The target is O-glycoside alpha-1,2-mannosyltransferase homolog 6 (omh6) from Schizosaccharomyces pombe.

Target sequence: MYFLILFSSNAELGEVLRTMRSVEDRFNKRFHYPWTFYGMDEFTEYFMSTTSTIASGHCEYGTKGITYTNHLQFILTISYLVHWDLSQVKPLVENNRLYQQRADALAQENLSYVYSPLFHSFQDWVVRSLLYHPQLEYDYVWRIEPGLKLVCEEKKDIFSTFKDSDIVFTNHVCERKHSGIYAMEEAIEEYKILNTQGDFSNIWVYSNNYTYCKYWPFNEILSLKQIRHNQTYTNLINYLLGSGGTYYHRWTESDILSAAFGVLRARANHMESVGFFLNDDVHYCPETIPYTGRCACL

Starting nanobody, numbered sequentially along its chain: EVQLLESGGGEVQPGGSLRLSCAASGFTFSHYYISWYRQAPGKQREWVSTITSGGNTNYAESVKGRFTISRDNAKNTLYLQMSSLRAEDTAVYYCAADTPYFGDLSYRSYDYWGQGTLVTVKP

In silico complex, binder last:
């Protein structure tokens, strides 16, 4: 199993080290799970030597930025996207009147990054390429963002506690639906008509006409085994992203993954005892703080 | 308070050059990707170029080979060197903070924009 710090840069080394110290002190010094780092820029020797010194397990460094590893990304894209037409995705921002008109409409809904092809391509890359990356050879991955700190010590092996789960999370987040979310719901209804397998009755953790709740990705454990070997999951992801949904609708990886897990009735568990801060804000504080857990929930 | 202030716009003849600057304050500039966008009168806003926090660059196909983005993290300043300018490059140019690191926080993420600087390439 990997600890995965997605989307780190050399400039964020300070936050990375604080996160690693927290996770190592409160959990991983007992279990020695490996760390895997991905970034848009190549990691410096200083970043790699400093992080590897703190880690109690092996460290791996992936520099899979859109601009640097086109050959490897191309190979993974081809084998993953055998059911997709890449020629229809590549000319996305320039000379694409529909994309530009949709971006302006989404901007009026107060959404960020609606014009950023880097952001849109990155959301797609995480869902369709990173989670299928051959260097991620383990059954589970723990997604940890720079700036995350654990509230309490975790003496038991979290992975052994939730082995039969498809996802494990500490919280979900609820947001107002934007026009892109309604478009995703419509796309899933169309997919349901074309596919009689699966349960499409409730795709979100919770929703009503105006609000939806999804799994919060900044501290979550995913079963790579289930993601990689579930053809229904893969087919649904390819259907949603084949039309360019992260570009035209500003879907995030969390939107896409949460909807897909909902359709699949993924076995989700809440890490009730695993609290965390992100960027010195408390995002989840356990209701019962055990005396032996060395907890600091303020 | 976050501020992004563009400068260096003006009038230029076809084939000419300009250098735009964007001065940033109120956030840790070195942690962010910064982008140039442009909007011609009556047209949609379009992406021009992005530079990552580590200095790697991407360009829209329409400007590749003519524009060069750069940053000076010590001065909290972004630059766009424009050459071989064409009438089609006439637009208001904006700088904006960008980051992929807050994927799910994109609803609440930093969408900071400057006021823009006008570039006019005479026909």
């Amino acid at each position: 199993m990997y600890f995965l710090i997605l989307f780190s840069s050399n400039a964020e080394l300070g936050e990375v080290l604080r996160t690693m110290r927290s996770v190592e002190d409160r959990f991983n010094k007992r279990f020695h799970y490996p760390w895997t780092f991905y970034g848009m820029d190549e990691f410096t020797e200083y970043f790699m030597s400093t992080t590897s010194t703190i880690a109690s397990g092996h460290c791996e460094y992936g520099t899979k930025g859109i601009t640097y590893t086109n050959h490897l990304q191309f190979i993974l894209t081809i084998s993953y996207l055998v059911h997709w037409d890449l020629s229809q995705v590549k000319p996305l921002v320039e000379n694409n009147r529909l994309y530009q008109q949709r971006a302006d409409a989404l901007a009026q809904e107060n959404l960020s990054y609606v014009y950023s092809p880097l952001f849109h391509s990155f959301q797609d890359w995480v869902v369709r390429s990173l989670l299928y990356h051959p260097q991620l050879e383990y059954d589970y991955v723990w997604r940890i963002e720079p700036g995350l700190k654990l509230v309490c010590e975790e003496k038991k092996d979290i992975f052994s506690t939730f082995k039969d789960s498809d996802i494990v999370f500490t919280n979900h987040v609820c947001e107002r639906k934007h026009s892109g979310i309604y478009a995703m719901e419509e796309a899933i209804e169309e997919y349901k008509i074309l596919n009689t397998q699966g349960d499409f009755s409730n795709i979100w953790v919770y929703s009503n006409n105006y609000t939806y709740c999804k799994y919060w990705p900044f501290n979550e454990i995913l079963s790579l085994k289930q993601i990689r070997h579930n053809q229904t999951y893969t087919n649904l992801i390819n259907y949603l992203l084949g039309s360019g949904g992260t570009y035209y609708h500003r879907w995030t990886e969390s939107d896409i993954l949460s909807a897909a897990f909902g359709v699949l009735r993924a076995r989700a568990n809440h890490m009730e005892s695993v609290g965390f801060f992100l960027n010195d804000d408390v995002h989840y504080c356990p209701e019962t703080i055990p005396y032996t857990g060395r907890c600091a929930c303020l | 308070e976050v501020q992004l202030l563009e400068s260096g716009g003006g009038e230029v003849q076809p084939g000419g050059s300009l250098r735009l600057s964007c001065a940033a304050s109120g956030f840790t500039f070195s942690h962010y990707y910064i982008s140039w966008y442009r909007q011609a009168p009556g047209k949609q806003r379009e992406w021009v170029s992005t530079i990552t926090s580590g200095g790697n660059t991407n360009y829209a196909e329409s400007v590749k080979g003519r524009f060069t983005i750069s940053r000076d993290n010590a001065k909290n300043t972004l630059y766009l060197q424009m050459s071989s300018l064409r009438a089609e490059d006439t637009a208001v140019y904006y700088c904006a903070a960008d980051t992929p690191y807050f994927g799910d926080l994109s609803y609440r993420s930093y969408d900071y924009w400057g006021q823009g600087t006008l570039v006019t390439v005479k026909p």

Every structure and binding outcome here comes from a computed prediction, and none is measured.

In the first round, incorporating Thr99 to Lys, Leu105 to Trp and Arg108 to His in CDR3 probably reduces predicted affinity, so the starting design remains the parent. Thr99 lies against the target's Tyr113, where a charge may be unwelcome, but the mutant cannot be placed reliably enough to tell.

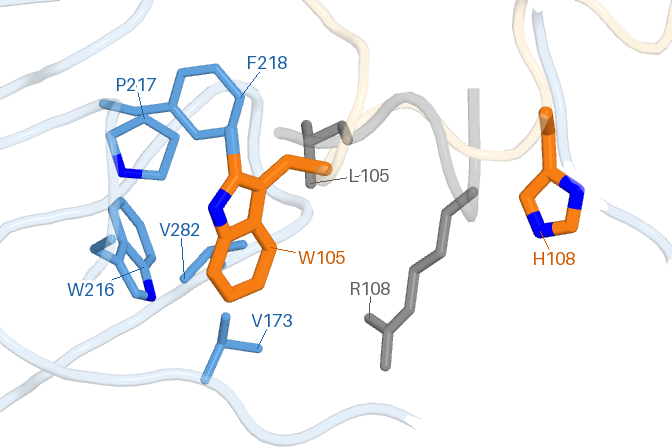
Leu105 to Trp and Arg108 to His near target Trp216 and Phe218, with old side chains gray, new ones orange and target residues blue. Throughout, dashed lines are the polar contacts of just the one model drawn; the description keeps to bonds found in a majority of the models.

With Tyr107 to Ile alone in CDR3, the modelled interaction is disfavoured, and the parent stays. Tyr107 has no consistent target contact and the mutant's placement is uncertain, so the contacts leave this loss unexplained.

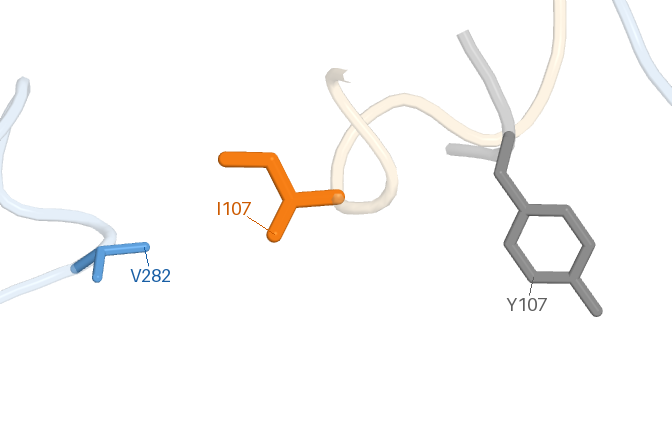
Tyr107 to Ile near target Val282, with the old binder superposed on the new pose.

Next come Thr50 to Val in CDR2 with Asp104 to Tyr and Tyr110 to Ser in CDR3: a predicted improvement, and the new parent. The binder shifts, and its residue 104 gives up a salt bridge to target Lys214 and hydrogen bonds to Thr252 and Ser254, now lying against Phe218 and Leu278. Val50 and Ser110 only graze the target. A ring plausibly suits that hydrophobic patch better than a carboxylate, though the three mutations are not separated.

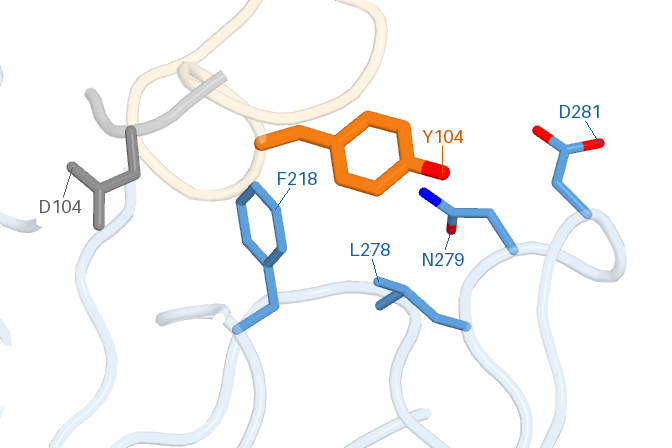
Asp104 to Tyr beside target Phe218 and Leu278, with the binders superposed.

Round four makes Val50 to Tyr, Tyr104 to Glu and Ser110 to Tyr, and according to the prediction this variant binds worse than the parent, which is kept. Glu104 recovers the salt bridge to target Lys214 but sits near the target's Glu175 and Glu253, which may repel it. Tyr50 reaches target Leu86 and Ser87, while in the shifted pose the binder's Thr52 and Asn56 lose their hydrogen bonds to target Asp41.

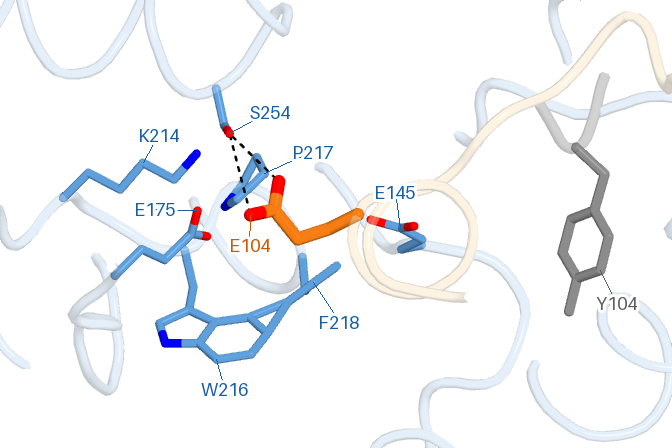
Tyr104 to Glu among target Glu175, Lys214 and Phe218, with the binders superposed.

With Gly54 to Asn and Thr57 to Met in CDR2, plus Asp98 to Val and Ser106 to Leu in CDR3, the nanobody is expected to bind far less avidly, and all four are dropped. No trustworthy pose emerges. In the parent, the Gly54 backbone hydrogen-bonds to target Asp41, so adding a side chain might distort that turn, but any of the mutations could be responsible.

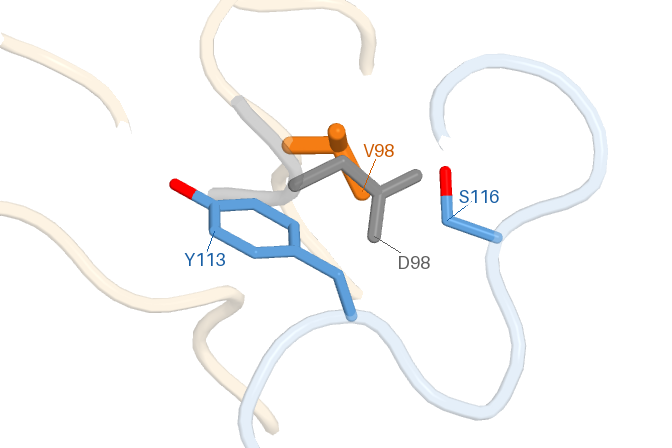
Asp98 to Val beside target Tyr113 and Ser116.

Incorporating Val50 to Trp, Tyr104 to Glu and Ser110 to Tyr probably lowers computed affinity, leaving the parent in place. Trp50 meets target Tyr68 and Leu118. Glu104 again pairs with target Lys214 and again has acidic neighbours, now Glu175 and Asp255. The salt bridge may not repay that repulsion, although both glutamate variants also carry Tyr110 and a bulky residue 50.

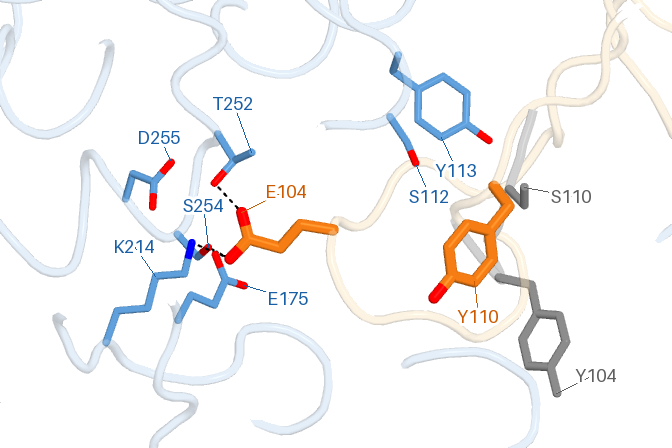
Tyr104 to Glu and Ser110 to Tyr with target Tyr113, Glu175, Lys214 and Asp255, the binders superposed.

Under the CDR3 mutations Ala96 to Thr, Ala97 to Arg, Leu105 to Lys and Ser109 to Gly, the predicted interaction is favoured, and this variant becomes the parent. Binder residues 96 and 97 have no stable target contact before or after, and Gly109 only brushes target Ser112. Lys105 just reaches target Glu15 and Asn279, suggesting some charge complementarity. Elsewhere, the binder's Tyr33 and Thr52 settle against target Trp84, and its Asp98 against target Leu118, so the benefit may be partly indirect.

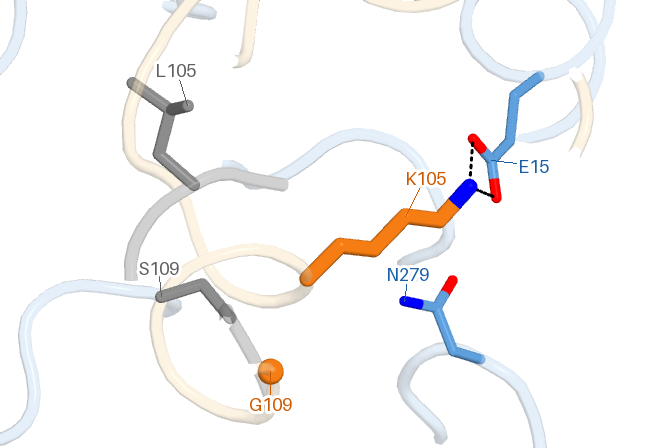
Leu105 to Lys and Ser109 to Gly with target Glu15 and Asn279, the binders superposed.

Round eight brings Asp98 to Tyr, Phe102 to Glu and Arg108 to Tyr in CDR3: a large predicted regression, so the parent stands. The parent's Phe102 nestles among target Tyr113, Leu118, Phe119 and Phe122, where burying a carboxylate should be costly. That is a reasonable suspect, but the mutant has no dependable pose, and the bulk of Tyr98 could matter too.

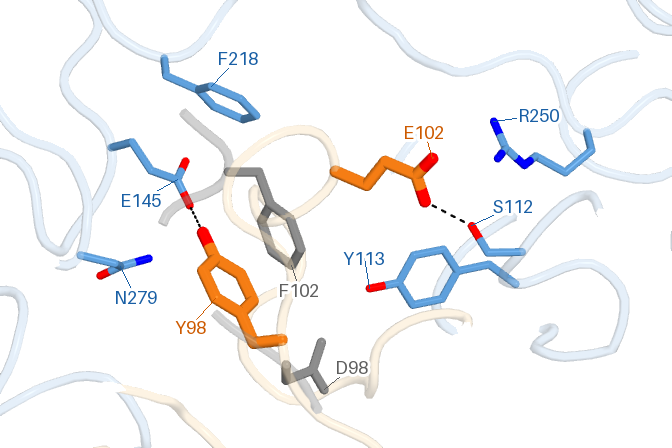
Phe102 to Glu and Asp98 to Tyr with target Tyr113, Glu145 and Phe218.

The next variant combines Ile34 to Met in CDR1 with Thr96 to Val, Thr99 to Ile and Ser106 to Gln in CDR3. According to the prediction it binds better, and it becomes the parent. Whereas Thr99 has no lasting contact in the previous parent, Ile99 fits against target Tyr113, Leu118 and Phe119. Binder residue 106 moves from target Tyr113 to Phe122, while Met34 and Val96 stay out of the interface. Covering the hydrophobic patch with isoleucine is a likely contribution, alongside added framework contacts with target Lys90, Gln101 and Tyr115.

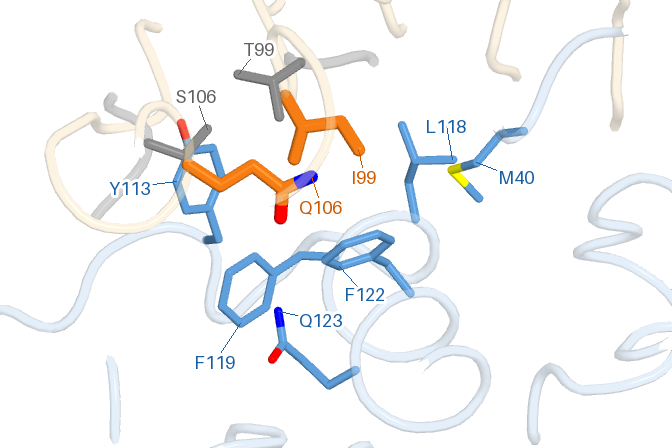
Thr99 to Ile and Ser106 to Gln with target Tyr113, Leu118, Phe119 and Phe122.

With Ile99 to Thr and Tyr101 to Arg in CDR3, the nanobody is predicted to bind less avidly, and neither mutation is kept. Tyr101 rests on target Ser9 and Glu12, whereas Arg101 forms salt bridges with Glu12 and Glu15. These apparently fail to offset the losses: Thr99 retains only Tyr113 of the target's hydrophobic patch, and the binder's His31 and Tyr33 no longer pack against target Ala11 and Met40.

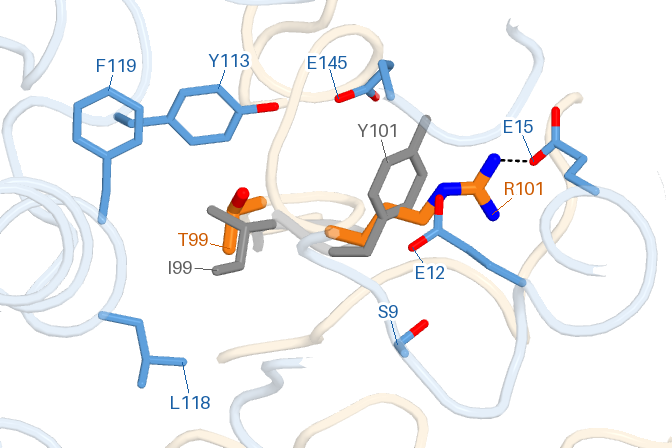
Tyr101 to Arg and Ile99 to Thr with target Glu12, Glu15, Tyr113 and Leu118.

Incorporating Asp98 to Ser, Ile99 to Thr and Gln106 to Ser reduces modelled affinity, so the parent is retained. Ser98 lacks the aspartate's hydrogen bond to target Ser116, Thr99 merely skims target Tyr113 and Leu118, and Ser106 exchanges contact with target Phe122 for a backbone hydrogen bond to Tyr113. The binder shifts, and the smaller side chains seem to cover this surface less well.

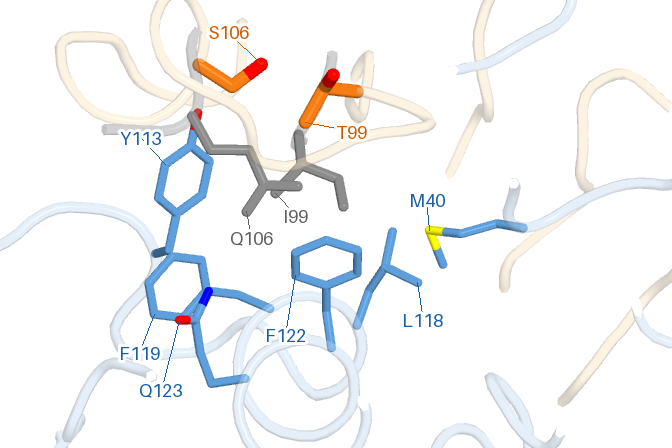
Ile99 to Thr and Gln106 to Ser with target Tyr113, Leu118, Phe119 and Phe122.

Under Ile99 to Thr paired with Phe102 to Trp, the computed interaction is essentially unaffected, and the parent stays. Here Thr99 holds on to both Tyr113 and Leu118 of the target. Trp102 leaves the phenylalanine's place on target Met40 and Phe122 and only grazes Glu145. Threonine is thus tolerated in this setting, which cautions against blaming it alone for the previous two results.

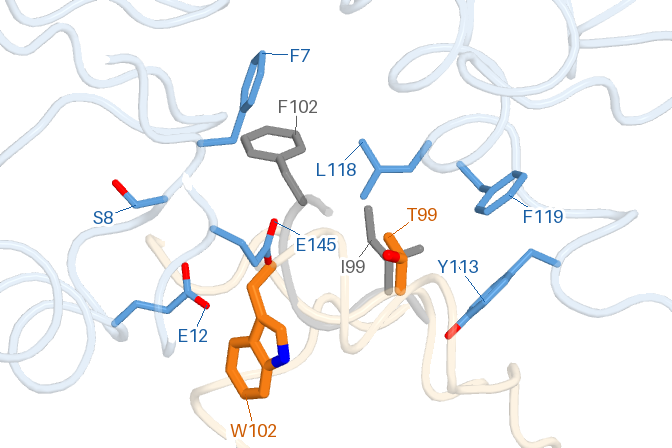
Phe102 to Trp and Ile99 to Thr with target Tyr113, Leu118 and Glu145.

Round thirteen is Ser53 to Tyr in CDR2: a predicted regression from the parent, and it is discarded. The serine lightly contacts target Asp41, while the tyrosine lies on target Ala11, which the binder's His31 leaves for Glu12. The pose moves and framework Arg45 loses its packing against target Tyr115, suggesting that the ring is accommodated at the expense of contacts elsewhere.

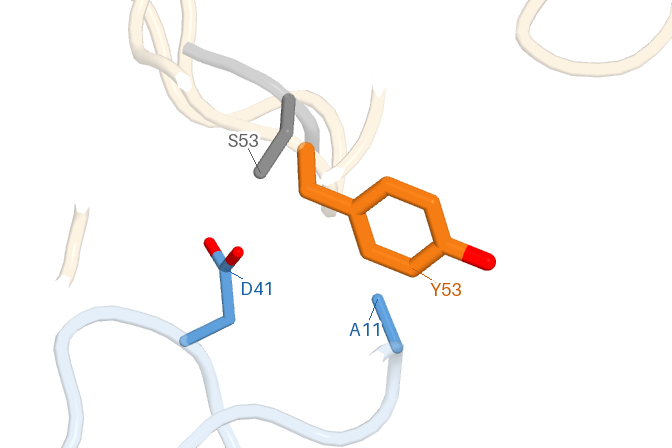
Ser53 to Tyr near target Ala11 and Asp41.

According to the prediction, the Tyr104 to Val variant binds about as well as the parent, which is kept. Valine preserves the backbone hydrogen bond to target Glu145 and the packing against Phe218 and Leu278, while losing the Trp216 contact and the hydrogen bond to Asp281. A modest hydrophobic side chain therefore appears sufficient here.

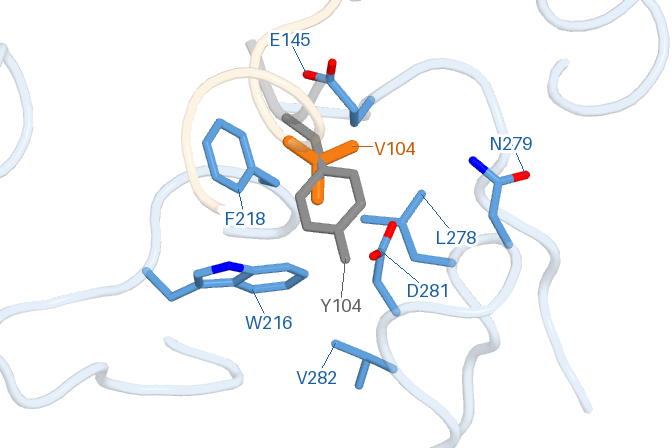
Tyr104 to Val among target Glu145, Trp216, Phe218, Leu278 and Asp281.

The best design is the one from round nine, with a confidently modelled interface and far better predicted binding than the start. It carries Ile34 to Met, Thr50 to Val, Ala96 to Val, Ala97 to Arg, Thr99 to Ile, Asp104 to Tyr, Leu105 to Lys, Ser106 to Gln, Ser109 to Gly and Tyr110 to Ser.

Final sequence: EVQLLESGGGEVQPGGSLRLSCAASGFTFSHYYMSWYRQAPGKQREWVSVITSGGNTNYAESVKGRFTISRDNAKNTLYLQMSSLRAEDTAVYYCVRDIPYFGYKQYRGSDYWGQGTLVTVKP

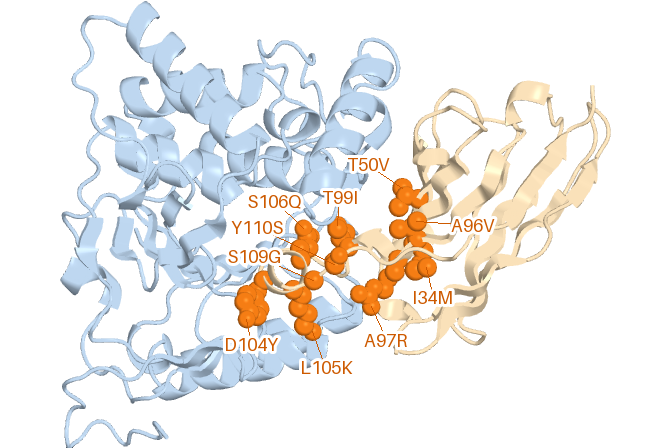
The final complex, with the target pale blue, the binder pale orange and side chains that differ from the start as orange spheres.

The predictions favour a CDR3 that covers two hydrophobic patches. The binder's Ile99, Phe102 and Gln106 share the one formed by target Tyr113, Leu118, Phe119 and Phe122, while an uncharged residue 104, tyrosine or valine, lies on target Phe218 and Leu278. Polar contacts accompany them: in the best design, Lys105 forms salt bridges with target Glu12 and Glu15, and Asp98 hydrogen-bonds to target Ser116.

The favoured models also keep CDR2 side chains compact, with Val50 on target Trp84 and Leu118, a small residue 53, and Thr52, Gly54 and Asn56 hydrogen-bonded to target Asp41. Framework Tyr37, Arg45 and Trp113, never mutated here, gather around target Tyr115. The predictions argue against tyrosine at binder position 53 and isoleucine in place of Tyr107, which ends up on target Phe218. Less certainly, since these come in combinations, they disfavour acids at binder positions 102 and 104, large aromatics at 50, and replacing Asp98. An extra salt bridge does not by itself guarantee better predicted binding.